The target is a bacterial RES domain-containing protein.

Target sequence: MRVWRICNAKWAATAFDGTGAKLYGGRWNPIGVTVVYTSSSLALATLELLVHLGVKTSPQAYVAIAADIPSTIAIEQVDKSNLPVDWRRDPSPSSLAAIGQQWVSRGNSAVLQVPSAVIDEEWNYLLNPQHLDFAQIAIAAAREFQFDSRLFN

Starting minibinder sequence: MSELERIEAMSDDELRAVAEEIREKYPGEYLPSYEDLPIYDPDYLMDYGEYAAAYLGSPELATAFVTRIVRALRER

Predicted starting complex, target first:
């Protein structure tokens, strides 16, 4: 299965080490917990990035990086029916970050499937770079990524 | 008091004032307002942290500042 991550080109060499999530936290992890956020498609990764960009023109210097998750490693799943009704709000409920923290602490898988707060019928994939199975995930070379200019006004 | 201790003790109004000073220093980058910082996007916060580091004088001060903002905005 292929997942996608988009980041500024300056971070390409460390895009899958989880530094930003560890430093600042995210929807599914508290500060101090190392995770990597990826999306099920490049289109979803694009939307996940765009909802936070406050730019008037197309951003520059981005790369897209694919990761191939072998079918032989476990993927745990968050059941959307078990989430708080407001799980998509911004700011997110702290119980979501606790889910990611508990997943890392249990150490049963390198991959957690979570629903996207942007497109709730679609999936994002959290990766744990400290799990033994992470070494089986093949990270592709970074490729220059250009937004379509019609996405900006 | 150390600069790190000062940053960790900042009120919401002080955090907002510094974030606005950073925005004003980099107008061509179209940085979001304090209230609109994407605190659930760690990749964006890494990029924002570089502007904060240039303004505050070190990466360590920038990490403390951005982390303090994340905590303040999540507690709303």
């Amino acid at each position: 299965m292929r997942v996608w991550r988009i980041c500024n080109a300056k971070w390409a060499a460390t895009a899958f080490d989880g530094t930003g999530a560890k430093l600042y936290g995210g929807r599914w992890n508290p500060i101090g917990v190392t995770v990597v956020y990826t999306s099920s498609s490049l289109a979803l990764a694009t939307l996940e990035l765009l909802v936070h960009l406050g730019v008037k023109t197309s951003p520059q210097a981005y790369v897209a990086i694919a990761a191939d998750i072998p079918s032989t490693i476990a993927i745990e799943q968050v059941d959307k029916s078990n989430l708080p009704v407001d799980w998509r709000r911004d700011p997110s409920p702290s119980s979501l970050a606790a889910i990611g923290q508990q997943w890392v602490s249990r150490g049963n898988s390198a991959v957690l499937q979570v629903p996207s707060a942007v497109i709730d019928e679609e999936w994002n994939y959290l990766l744990n770079p400290q799990h033994l199975d992470f070494a089986q995930i093949a990270i592709a070379a970074a490729r220059e990524f250009q937004f379509d200019s019609r996405l900006f006004n | 008091m150390s600069e790190l201790e000062r940053i960790e003790a900042m009120s919401d109004d002080e955090l907002r004032a510094v974030a606005e000073e950073i925005r004003e220093k980099y107008p061509g980058e179209y940085l979001p307002s304090y209230e609109d910082l994407p605190i659930y996007d760690p990749d964006y916060l890494m990029d924002y942290g570089e502007y904060a580091a240039a303004y505050l004088g070190s990466p360590e001060l920038a990490t403390a500042f951005v982390t303090r903002i994340v905590r303040a905005l999540r507690e709303r």

Every structure and binding outcome here comes from computation, not measurement.

Problem: The starting design is the first template, the best design so far. Its Met46 lies against target Trp11, Thr19, Gly20 and Tyr24. What does Met46Leu do?

Solution: Computed binding goes down, and the variant cannot be placed reliably on the target. Branched leucine probably fits this site less well than long, flexible methionine.

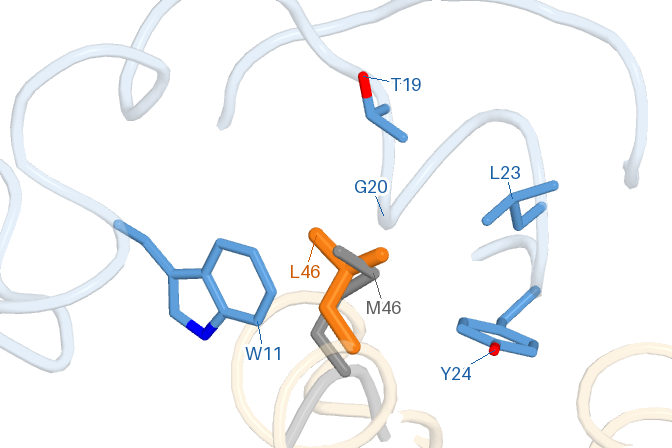
Met46Leu, with the old side chain in gray, the new in orange, and target Trp11, Thr19, Gly20, Leu23 and Tyr24 in blue. These views use one predicted model apiece and draw its polar contacts as dashes; only those that persist from model to model count as bonds in the text.

Problem: Binder Arg74 only grazes target Tyr24, Gly25, Gly26 and Asn29. How does Arg74Val fare?

Solution: It is disfavored by the calculation. The binding mode becomes uncertain, which such faint contacts do not explain.

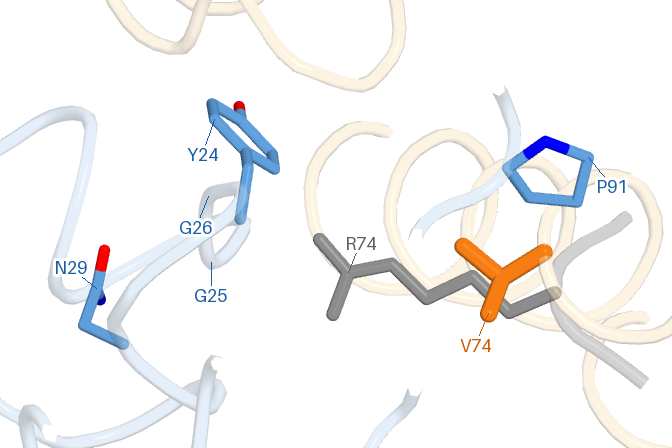
Arg74Val near target Tyr24, Gly25, Gly26 and Asn29.

Problem: Asp41, in a binder loop, touches and hydrogen-bonds to target His52. What follows from Asp41Ser?

Solution: The modelled interface improves greatly, and this variant becomes the template. Ser41 still touches His52, without the hydrogen bond. Binder Ile39 gains target Asp90, Tyr40 trades target Pro91 and Ser92 for His52, and binder Pro38 leaves His52. A small, neutral residue may let the loop settle more comfortably.

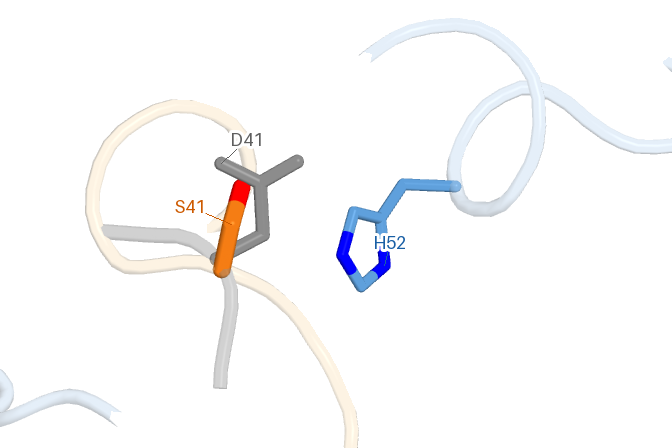
Asp41Ser beside target His52.

Problem: Binder Asp43 forms a salt bridge with target Arg5. What happens with Asp43Gln?

Solution: The modelled interface deteriorates. Gln43 hydrogen-bonds to Arg5 and touches target Cys7, and binder Pro42 reaches target Tyr37, but these contacts apparently cannot replace the charge pair.

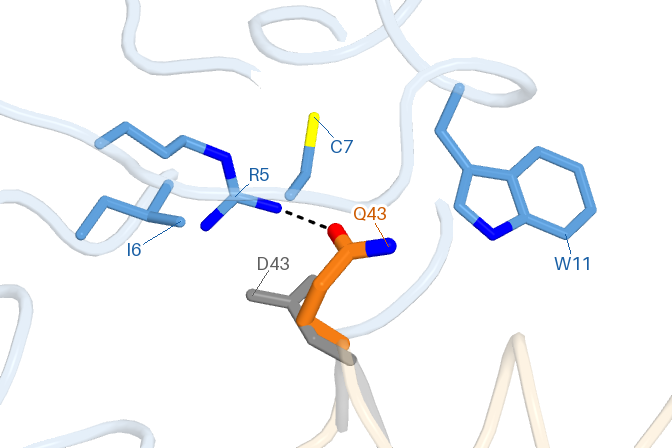
Asp43Gln with target Arg5, Ile6, Cys7 and Trp11.

Problem: Binder Ile39 rests on target Asp90 and Pro91. What is the effect of Ile39Arg?

Solution: Computed binding goes down. Arg39 keeps both contacts and adds a backbone hydrogen bond to target His52, so the contacts leave the decline unexplained.

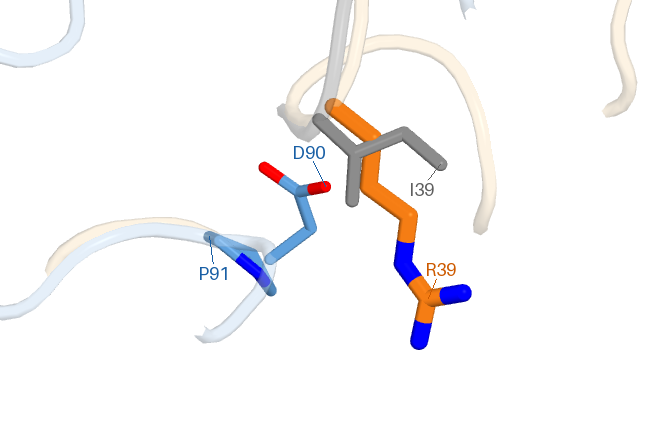
Ile39Arg beside target Asp90 and Pro91.

Problem: Binder Glu29 has no steady partner, Tyr40 touches target His52, and Thr67 meets target Tyr24 and Ile31. How do Glu29Leu, Tyr40Asp and Thr67Val fare together?

Solution: Computed binding goes up sharply, and all three mutations enter the template. Leu29 reaches target Pro59, while Val67 keeps only Tyr24. Asp40 nestles against target Arg27, Pro91 and Ser92, forming a salt bridge with Arg27 and hydrogen bonds to the side chain and backbone of Ser92, though it sits near the like charge of target Asp90.

Elsewhere, binder Pro38, Pro42 and Tyr51 gain target His52, Tyr37 and Gln60, respectively. Binder Ile39 loses Asp90, and Arg74 loses a hydrogen bond to the target's Tyr24 backbone. The polar network around Asp40 is a plausible contributor, but no mutation is tested alone.

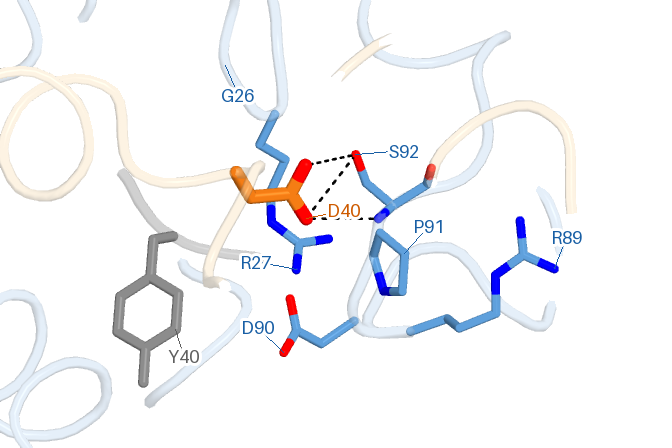
Tyr40Asp among target Arg27, Asp90, Pro91 and Ser92, with the old binder laid onto the new pose.

Problem: Binder Met46 contacts target Trp11, Gly20 and Tyr24, Val70 contacts target Ile31, and Arg74 skims target Gly26, Pro91 and Ser92. What do Met46Phe, Val70Leu and Arg74Met do?

Solution: The calculation strongly disfavors them and finds no dependable pose. A rigid ring may crowd the methionine site, although the other mutations could share the blame.

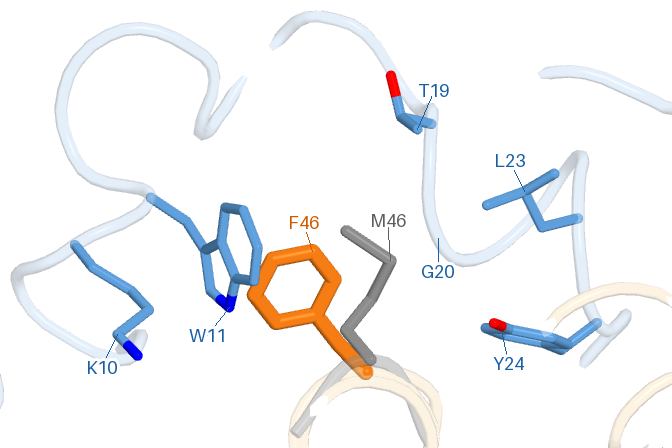
Met46Phe near target Trp11, Gly20 and Tyr24, with the variant laid onto the earlier design's pose.

Problem: Binder Leu45 leans on target Tyr24. What comes of Leu45Ile?

Solution: The modelled interface deteriorates. Ile45 still meets Tyr24, and binder Asp40 gains a backbone-to-backbone hydrogen bond with target Arg27, so the contacts offer no clear cause. Isoleucine branches close to the backbone and may suit this helix less well.

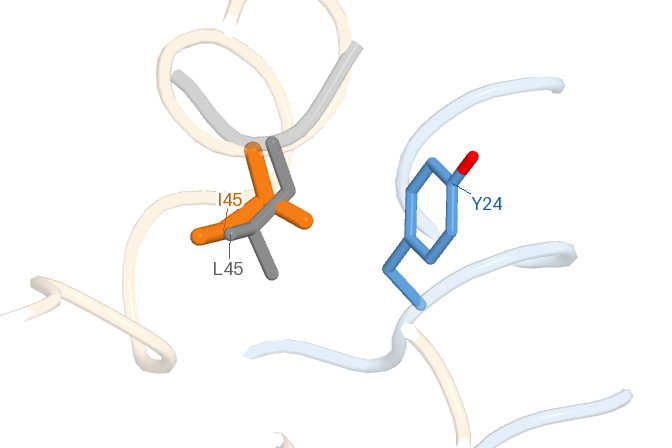
Leu45Ile beside target Tyr24.

Problem: Tyr30, in a binder loop, lies against target Lys56. How does Tyr30Trp compare?

Solution: Computed binding is essentially unchanged, and the template keeps tyrosine. Trp30 also lies against Lys56, suggesting that either ring can cover the lysine.

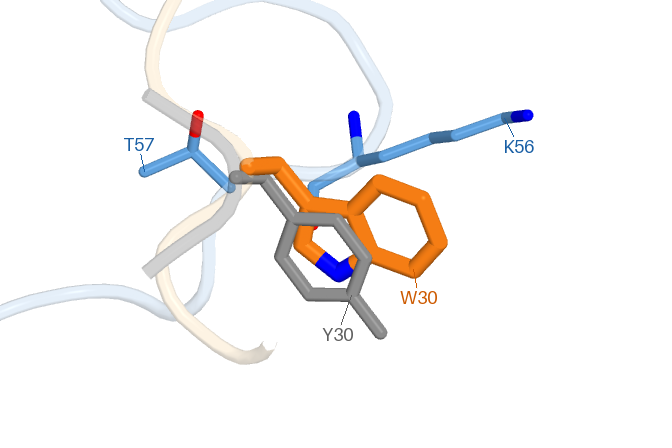
Tyr30Trp with target Lys56 and Thr57.

Problem: Binder Leu29 touches target Pro59, and Val70 touches target Ile31. Binder Glu50 rests on target Lys10 and Trp11, forming a salt bridge with the lysine. What happens with Leu29Lys, Glu50Asp and Val70Phe?

Solution: The modelled interface deteriorates markedly. Lys29 has no stable contact, Asp50 keeps the salt bridge and Trp11 but loses its packing against Lys10, and Phe70 touches target Tyr24 as well as Ile31. Binder Asp40 loses packing against target Arg27 and Ser92, as does Pro42 against target Tyr37. These scattered losses may add up.

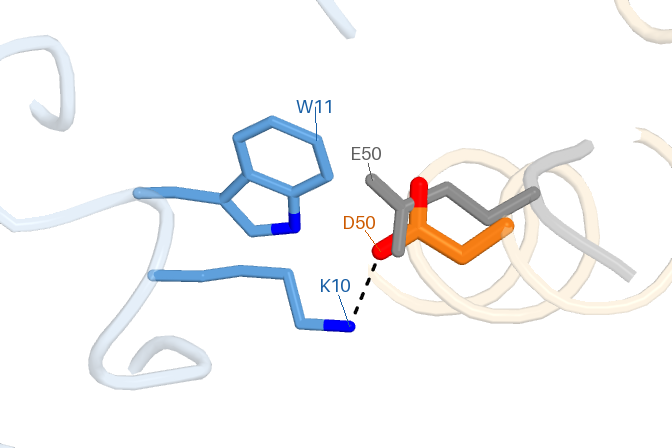
Glu50Asp beside target Lys10 and Trp11.

Problem: Binder Tyr30 contacts target Lys56. What does Tyr30Phe do?

Solution: The calculation shows no real preference, so the template stands. Phe30 keeps the contact, which suggests that the tyrosine hydroxyl contributes little.

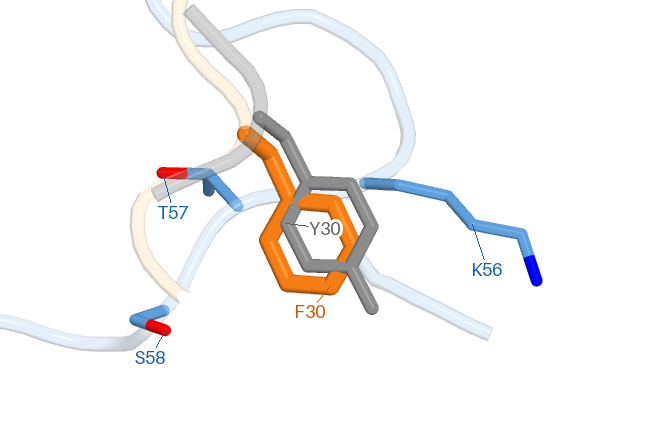
Tyr30Phe with target Lys56, Thr57 and Ser58.

Problem: Binder Ser41 touches target His52, Leu45 touches target Tyr24, and Asp47 hydrogen-bonds to target Asn8 and Trp11. How do Ser41Phe, Leu45Tyr and Asp47Asn fare?

Solution: Computed binding goes down steeply. Phe41 meets target Leu49 and His52, Tyr45 stays on Tyr24, and Asn47 bonds only to Trp11. The binder shifts: its Tyr30 leaves target Lys56, and its Asp40 loses target Pro91 and the Arg27 salt bridge. The added rings may push it out of register.

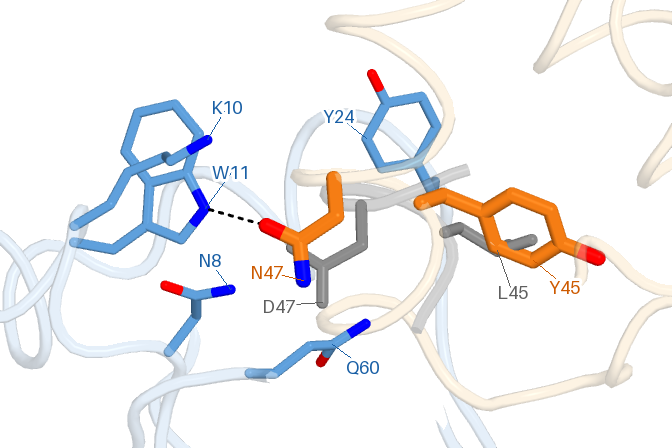
Asp47Asn and Leu45Tyr with target Asn8, Trp11 and Tyr24.

Problem: Binder Ile39 sits on target Pro91, Pro42 on target Gly20, Ala21 and Tyr37, and Leu45 on target Tyr24. What follows from Ile39Trp, Pro42Trp and Leu45Tyr?

Solution: This variant is heavily disfavored by the calculation, and no convincing complex emerges. The large aromatics probably overfill a closely fitting surface, though their separate effects are unknown.

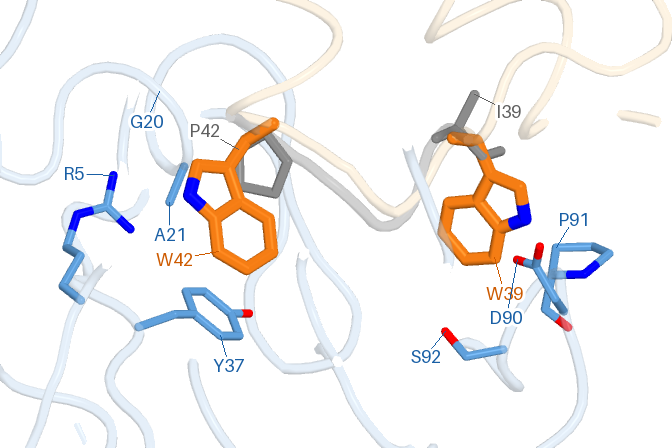
Pro42Trp and Ile39Trp with target Gly20, Ala21, Tyr37 and Pro91.

Problem: Binder Met46 lies against target Trp11, Gly20 and Tyr24, Tyr51 hydrogen-bonds to target Gln60, and Thr63 brushes target Leu23 and Tyr24. What do Met46Asn, Tyr51Arg and Thr63Val do?

Solution: Computed binding goes far down, and the binder's placement becomes unreliable. One possible cause is that short, polar asparagine cannot match methionine's packing against the target's aromatic rings.

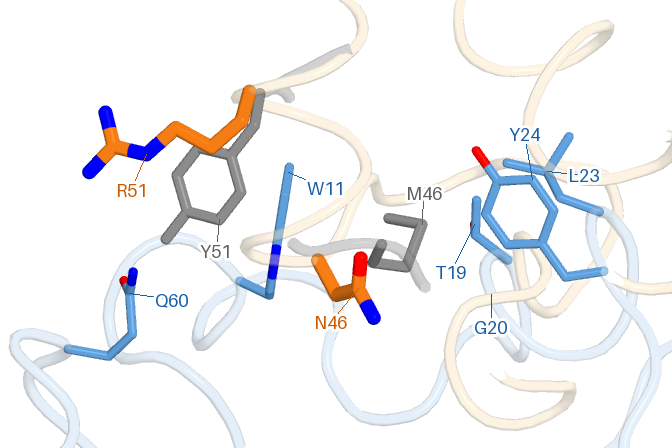
Met46Asn and Tyr51Arg near target Trp11, Tyr24 and Gln60, with the variant laid onto the earlier design's pose.

Problem: Binder Pro38 touches target His52, Asp40 engages target Arg27, Pro91 and Ser92, and Met46 meets target Trp11, Gly20 and Tyr24. What comes of Pro38Asp, Asp40Pro and Met46Gln?

Solution: The modelled interface deteriorates severely, leaving no trustworthy pose. Proline cannot supply Asp40's charge or side-chain hydrogen bonds, and glutamine is more polar than methionine. Either could matter, as could a reshaped loop.

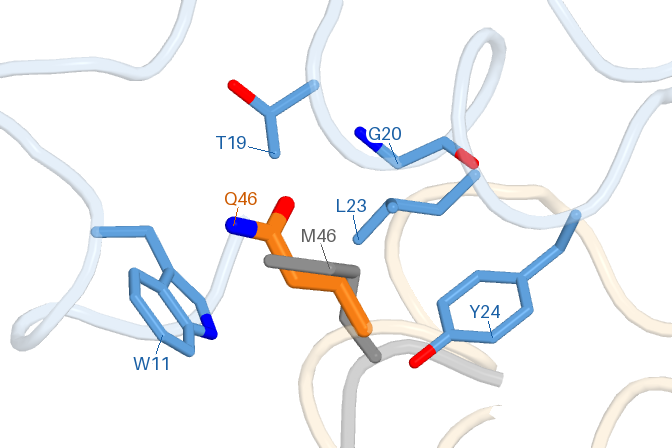
Met46Gln among target Trp11, Gly20 and Tyr24.

Problem: Binder Tyr51 hydrogen-bonds to target Gln60, Thr63 lightly meets target Leu23 and Tyr24, and Val70 rests on target Ile31. What happens with Tyr51Phe, Thr63Val and Val70Ile?

Solution: The calculation disfavors them by a wide margin. Val63 settles against Leu23 and Ile31, but Phe51 and Ile70 have no lasting contacts. Binder Tyr30 also loses target Lys56, and Asp47 loses target Asn8. Removing the hydroxyl that bonds to Gln60 may contribute, but that change is not isolated.

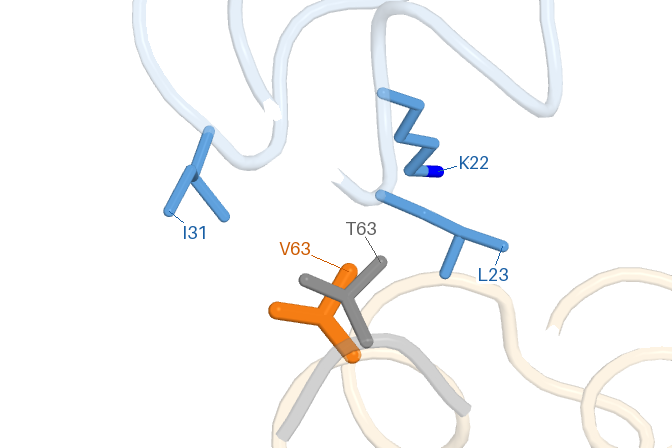
Thr63Val near target Lys22, Leu23 and Ile31, with the old binder laid onto the new pose.

The best design overall carries Glu29Leu, Tyr40Asp, Asp41Ser and Thr67Val. Its interface is modelled with confidence, and its predicted binding is far better than that of the starting design.

Final sequence: MSELERIEAMSDDELRAVAEEIREKYPGLYLPSYEDLPIDSPDYLMDYGEYAAAYLGSPELATAFVVRIVRALRER

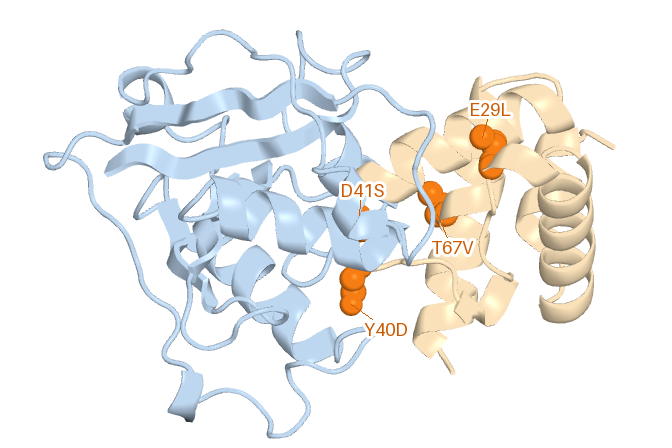
The final complex, with the target in pale blue, the binder in pale orange, and side chains that differ from the start as orange spheres.

Against this target, the predictions favor a binder helix with closely fitted nonpolar side chains: Pro42 on target Gly20, Ala21 and Tyr37, Leu45 on target Tyr24, and Met46 against target Trp11 and Tyr24. Even conservative replacements at 45 and 46 lower computed binding. Around these, the favored design pairs binder Asp43 and Glu50 with target Arg5 and Lys10, and hydrogen-bonds Asp47 to target Asn8 and Trp11 and Tyr51 to target Gln60.

In the binder's preceding loop, the predictions favor small, neutral serine at 41 and accept tyrosine, phenylalanine or tryptophan at 30. They also favor, as a set, Asp40 facing target Arg27 and Ser92, Leu29 on target Pro59, and Val67 on target Tyr24.

The calculations argue against glutamine at binder position 43, arginine at 39 and valine at 74. They also disfavor added bulk at 41, 42, 45 and 70, though that evidence comes only from combined mutations.